# Nanobody mutations against a bacterial cupin type-2 domain-containing protein

The target was a bacterial cupin type-2 domain-containing protein.

Target sequence: MEIIKMDQLKGTERWEGITVKKILKNEDTQVMNLVLQPGDKVPEHSVPVNVFFYIVEGKGTLRIGDEKKVVEAKDIIPCTPNTKMSLQADQGEKFVVLNIKTPSL

Starting nanobody (numbered sequentially, not by an antibody scheme): EVQLQASGGGLVQAGGSLRLSCAASRSTSWALSLGWYRQAPGKQRELVASIANDGSTNYPDSVKGRFAISRDNAENTVYLQMNSLKPEDTAVYYCNTLLDYWNEFWGQGTQVTVSS

Computed backbone of the complex, before any changes:
Amino acid sequence: MEIIKMDQLKGTERWEGITVKKILKNEDTQVMNLVLQPGDKVPEHSVPVNVFFYIVEGKGTLRIGDEKKVVEAKDIIPCTPNTKMSLQADQGEKFVVLNIKTPSL
Amino acid sequence: EVQLQASGGGLVQAGGSLRLSCAASRSTSWALSLGWYRQAPGKQRELVASIANDGSTNYPDSVKGRFAISRDNAENTVYLQMNSLKPEDTAVYYCNTLLDYWNEFWGQGTQVTVSS
């Protein structure tokens, strides 16, 4: 049995200060852990597969299509294929999410 | 998988201009971002320009105001217009497609040489 401990992964810091942790990827599932510092943003984009987010820690704002909502830990947010999405961490706290794609890109 | 073909490099005098092109083997219109990086001998590869899906752009101070990234989704091509070139801009220039933070693809690179 493999156990992946997200807090023990260093990840890679991207150009906006976002840390990306590659959790697992197979034909059916891709899972990333995204760590956003206070106020960091993932720009608007879309993918041609189903996505959902699980909020691990903190608060932030997700835009899914034309809807914009504040979300917090334990929230699950689905996003259907080809729907625009963006994320922004609240100014006062770190925002940690899982991004799950089915199938993998 | 996305295959990227960079072109348009060459030898140019200081103060001159070049336009680099990067053609993708398939549509990248939905990608998180498209970008250009450069690497001079003995140096680390550095970001030169990026364009996000919403059209917002990012440039380091070293090229801001002189370089402009743009995209043509119908041709699956991203461009880098380089103006007021300096000898310090001499490098191999690489294009990049970031579909999401896991799925990143790079072109082969095109040499830009700026003479005094």

No binder described here was made or tested; all structures and binding effects are predictions.

## 1. W30H, D100Y and W102Q

With W30H, D100Y and W102Q, predicted binding became far worse, and no reliable complex was obtained. In the parent sequence, CDR1 residue W30 lay against target V47, P48 and L105. In CDR3, D100 formed a salt bridge with target K101, while W102 covered target K22, L24, K25, Q30 and M32. Removing two large rings and a paired charge probably cost too much of the interface.

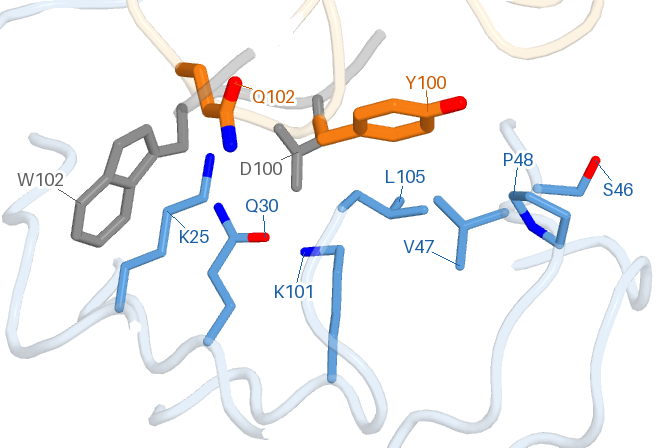
W102Q and D100Y near target K25, Q30 and K101, with old side chains gray, new ones orange and target residues blue. Each close-up shows one of several predicted models, with close polar atoms joined by dashes; the text counts only contacts that most of the models share.

## 2. W30L and W102S

Upon mutation to L30 and S102, the complex was predicted to form far less readily, and its geometry was uncertain. Leucine remained hydrophobic, but serine was probably too small to span the five target residues beneath binder W102.

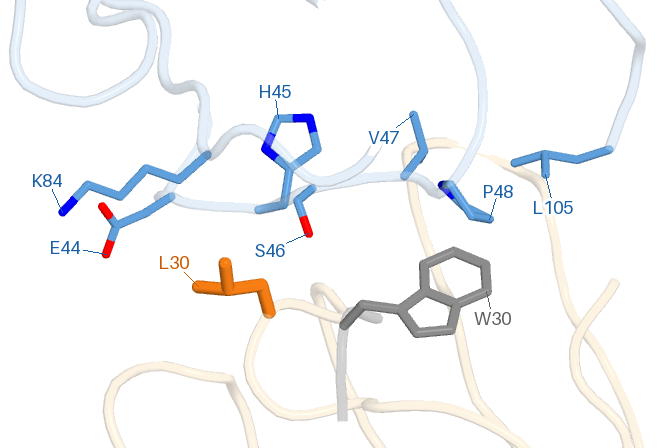
W30L near target V47, P48 and L105.

## 3. L32H, D100S and Y101R

When L32H, D100S and Y101R were introduced, the prediction was severe impairment, without a dependable binding mode. Binder L32 had rested on target P43 and H45, and Y101 on target R14, V20, L34 and V42. Arginine would bring positive charge to a largely hydrophobic patch beside target R14, while serine could not preserve the salt bridge of binder D100.

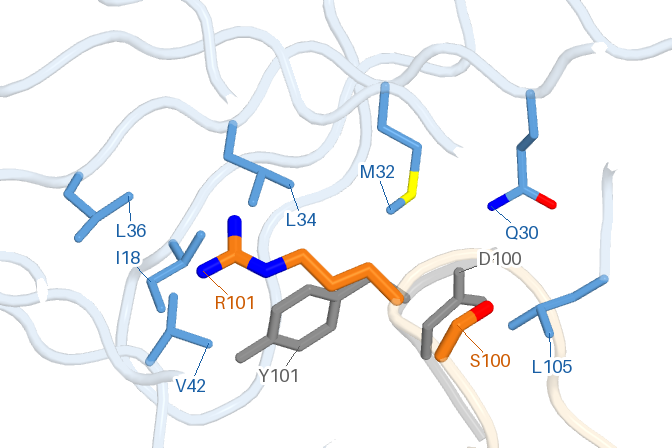
Y101R and D100S, laid onto the parent's pose, near target Q30, M32, L34 and V42.

## 4. A31W and N103I

A31W and N103I sharply lowered predicted affinity, leaving the nanobody's placement unresolved. Isoleucine lacked the amide of binder N103, a residue that had hydrogen-bonded to target K25 and Q30. Binder A31 had only grazed target H45, and tryptophan may have been too bulky there.

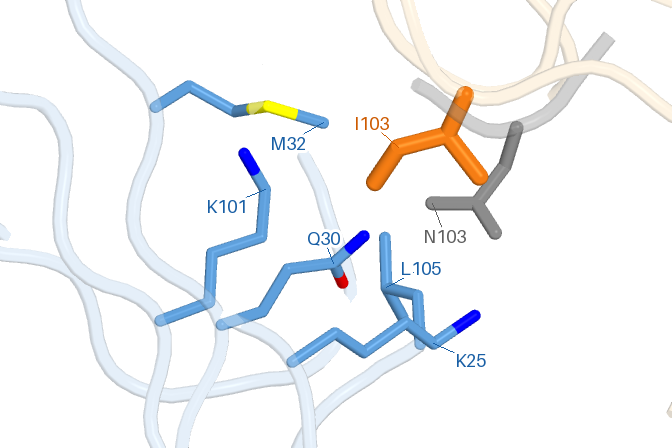
N103I near target K25 and Q30.

## 5. Y101L, W102Y and N103L

The combination of Y101L, W102Y and N103L was a major loss for predicted binding and gave no convincing complex. It shrank both aromatic residues at the CDR3 contact and removed a polar partner of target K25 and Q30. Hydrophobic character alone appeared insufficient for this loop.

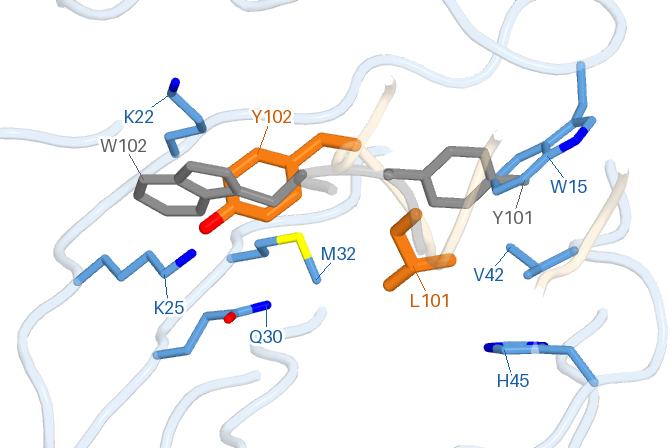
Y101L and W102Y near target K22, K25, M32 and V42.

## 6. L32T, D54I and L98S

For L32T, D54I and L98S, modelled binding worsened greatly, and no trustworthy orientation emerged. Smaller polar residues replaced binder L32, on target P43 and H45, and binder L98, on target R14, plausibly weakening both contacts. Binder D54 had only brushed target E44, which offered little explanation.

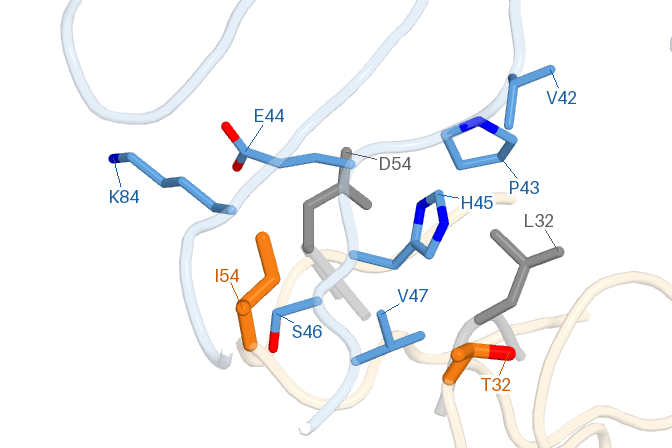
L32T and D54I near target P43, E44 and H45.

## 7. W30L, L32K and N53D

Upon introduction of W30L, L32K and N53D, the complex was expected to form much less readily and could not be modelled with confidence. Binder L32 and N53 had both leaned on target H45. Charged replacements may have been costly to bury there, while L30 offered less surface than tryptophan.

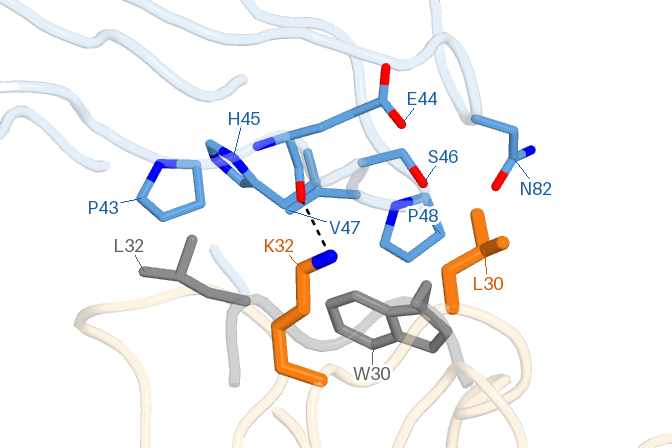
W30L and L32K near target P43, H45, V47 and P48.

## 8. W30F and L99V

When W30F and L99V were introduced, the predicted result was improved binding. Binder F30 gave up the tryptophan's packing and formed a backbone-to-backbone hydrogen bond with target S46. Binder V99 lightly touched target H45, V47 and L105, whereas L99 had made no persistent contact.

Binder N53 exchanged packing on target H45 for a hydrogen bond to the target E44 backbone. Binder D100 lost contact with target L105, and binder E104 lost its salt bridge with target R14. The smaller side chains may have let the loops approach the target backbone, outweighing these losses. This candidate became the parent sequence.

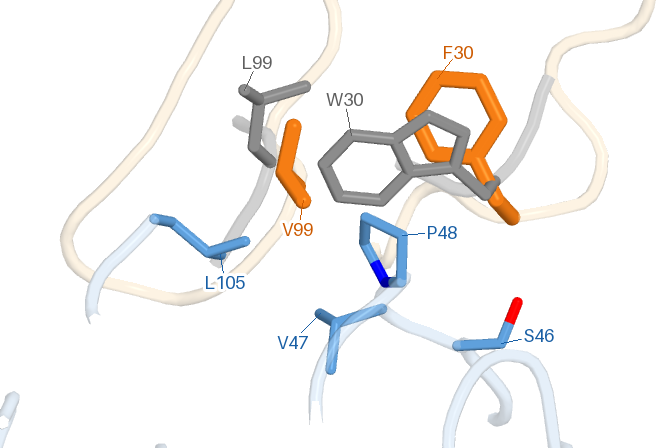
W30F and L99V near target S46, V47, P48 and L105.

## 9. L32Y and S50T

L32Y and S50T greatly reduced predicted affinity, and no reliable arrangement was found. Both mutations added bulk, possibly crowding target P43 and H45 beside binder L32, or target W15, which binder S50 had only skimmed.

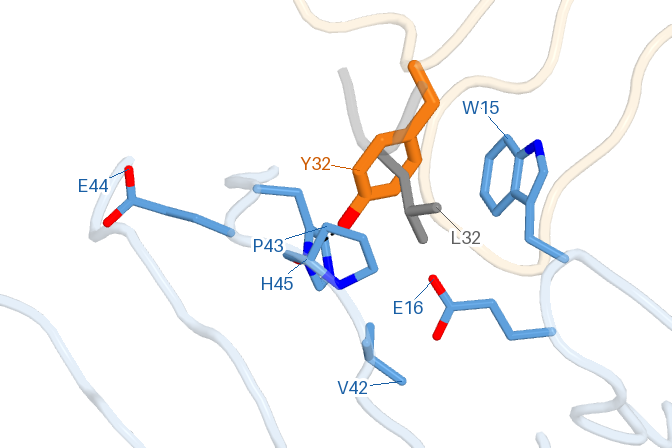
L32Y near target W15, P43 and H45.

## 10. N53S, S56T and N58Y

Together, N53S, S56T and N58Y were a gain for predicted binding. In CDR2, S53 kept the hydrogen bond to the target E44 backbone, position 56 still made no lasting contact, and Y58 lay against target W15 as asparagine had. An aromatic ring may have suited that tryptophan better, although no mutation was isolated.

Binder L47 lost contact with target W15, and binder D100 lost its hydrogen bond to target Q30 and its packing, though not its salt bridge, with target K101. All three mutations were carried forward.

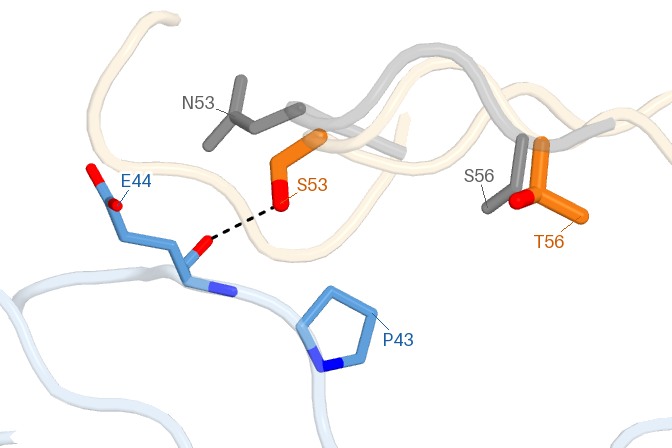
N53S and S56T near target P43 and E44.

## 11. D100L, Y101M and N103V

With D100L, Y101M and N103V, predicted binding became far worse, and the nanobody adopted a different orientation. Binder L100 met target W15, M32 and L34, but the salt bridge to target K101 was gone. Binder M101 and V103 made only glancing contacts in place of aromatic packing and hydrogen bonds. The original residues probably helped hold CDR3 in register.

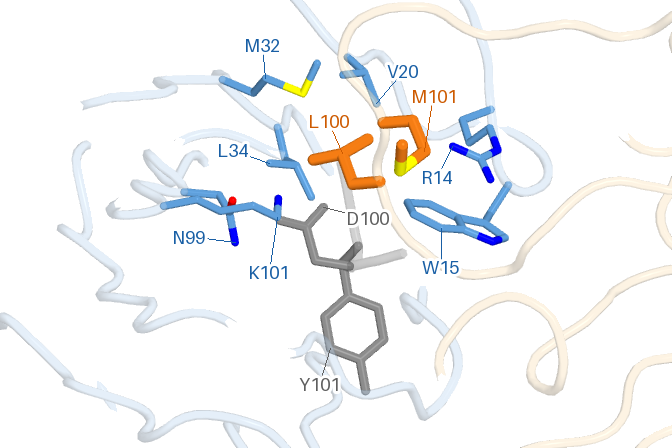
Y101M and D100L near target R14, W15, M32 and L34, with the parent laid onto the candidate's pose.

## 12. F30L, A31M and D100Y

Upon introduction of F30L, A31M and D100Y, the complex was predicted to form far less readily, with no well-defined placement. Tyrosine removed the charge facing target K101. The CDR1 mutations may also have disturbed the loop shape supporting the backbone bond to target S46.

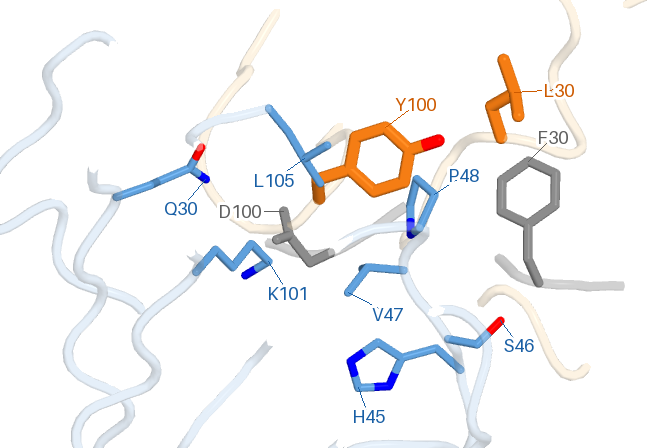
D100Y and F30L near target Q30, S46 and K101.

## 13. R26N and A52T

When R26N and A52T were introduced, computed binding was severely impaired. Neither residue at binder position 26 made a stable contact. Binder T52 rested on target W15, whereas alanine had only grazed target P43.

Binder F30 and Y101 gained contacts with target K84 and I18, respectively. However, binder D54 lost its salt bridge with target K41, D100 its packing on target M32, and N103 its hydrogen bond to target K25. These scattered losses may have mattered, but the contacts did not reveal which mutation caused them.

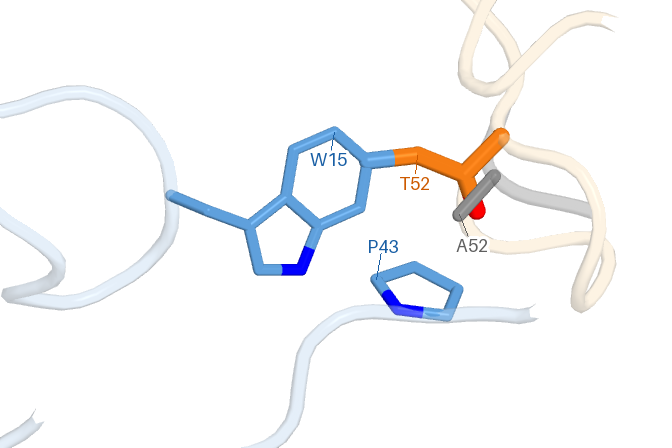
A52T near target W15 and P43.

## 14. A52T, T57R and L98E

A52T, T57R and L98E raised predicted affinity. Binder E98 turned a marginal contact with target R14 into a salt bridge, T52 lay against both target W15 and P43, and R57 had no consistent partner. Binder T56 also reached target W15, and D100 regained its hydrogen bond to target Q30 and packing on target K101.

The new charge pair was a plausible contributor, though not an isolated one. A52T had also appeared in candidate 13, so it did not ensure improvement. This candidate became the parent sequence.

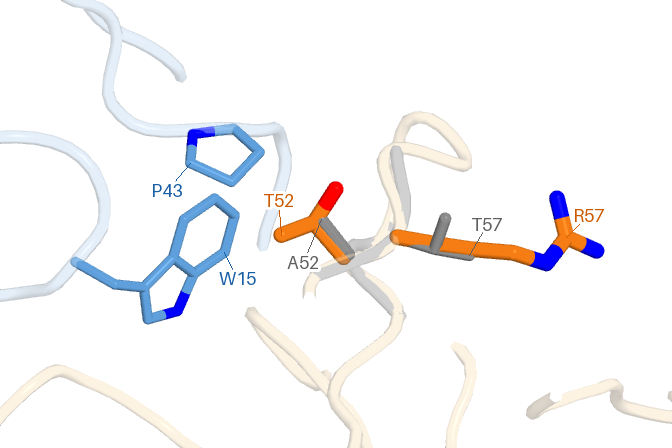
A52T and T57R with target W15 and P43.

## 15. S53A and Y101M

The pair S53A and Y101M was a large setback for predicted binding. Alanine, lacking a hydroxyl, lost the bond to the target E44 backbone. Methionine retained target V20, L34 and V42 but contacted W15 instead of R14. Although binder L32 gained target W15, binder S29, T56 and D100 lost contacts with target K84, W15 and M32, respectively. Covering the hydrophobic patch was apparently not enough.

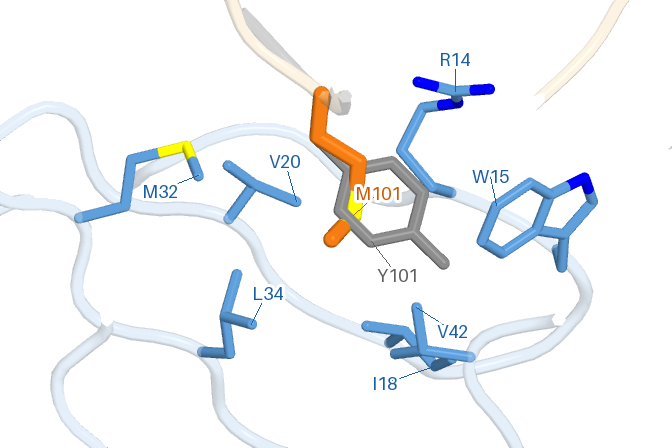
Y101M near target R14, W15, V20, L34 and V42.

## 16. S53L, V99L and W102L

For S53L, V99L and W102L, predicted binding worsened greatly, and the nanobody shifted. Binder L53 lay on target H45 instead of bonding to E44, and the restored L99 pressed against target L105. Binder L102 moved to target T12, R14 and V20, with a backbone hydrogen bond to K22.

Binder F30 packed against target V47, P48 and L105, but the CDR1 bonds to target S46 and K84 disappeared. The added packing seemed a poor substitute for those bonds and the tryptophan's contacts.

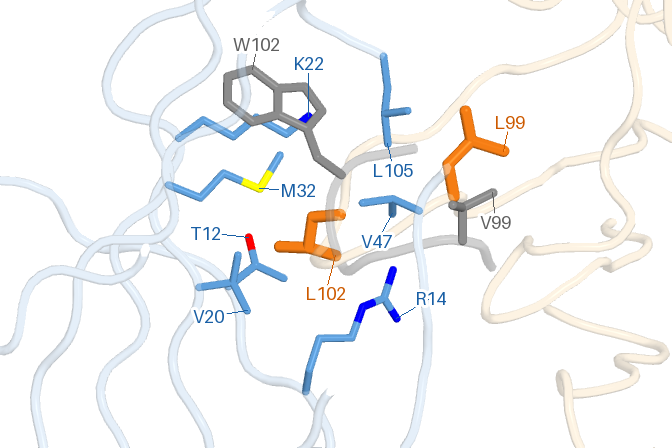
W102L and V99L near target R14, V20, K22 and L105.

## Final design and predicted preferences

Candidate 14 was the best overall, with far better predicted binding than the start. It carried W30F, A52T, N53S, S56T, T57R, N58Y, L98E and L99V.

Final sequence: EVQLQASGGGLVQAGGSLRLSCAASRSTSFALSLGWYRQAPGKQRELVASITSDGTRYYPDSVKGRFAISRDNAENTVYLQMNSLKPEDTAVYYCNTEVDYWNEFWGQGTQVTVSS

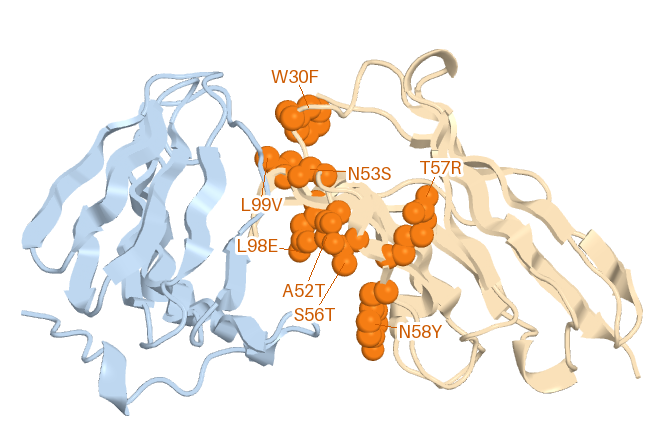
The final complex, with the target pale blue, the binder pale orange and side chains differing from the start as orange spheres.

Because mutations always came in groups, preferences at single positions remained inferences. In CDR3, the predictions favored acidic E98 and D100 opposite target R14 and K101, aromatic Y101 and W102 across the target's strands, and polar N103 beside target K25 and Q30.

In CDR1, they favored backbone bonds from S29 and F30 to target K84 and S46, accompanied by a compact V99 in CDR3, and leucine at position 32 against target P43 and H45. In CDR2, they favored T52, T56 and Y58 around target W15, a small hydrogen-bonding residue at 53, and acidic D54 near target K41.

The predictions argued against making binder L32 polar, charged or bulkier, shrinking Y101 or W102, neutralizing D100, or placing nonpolar side chains at binder positions 53 and 103.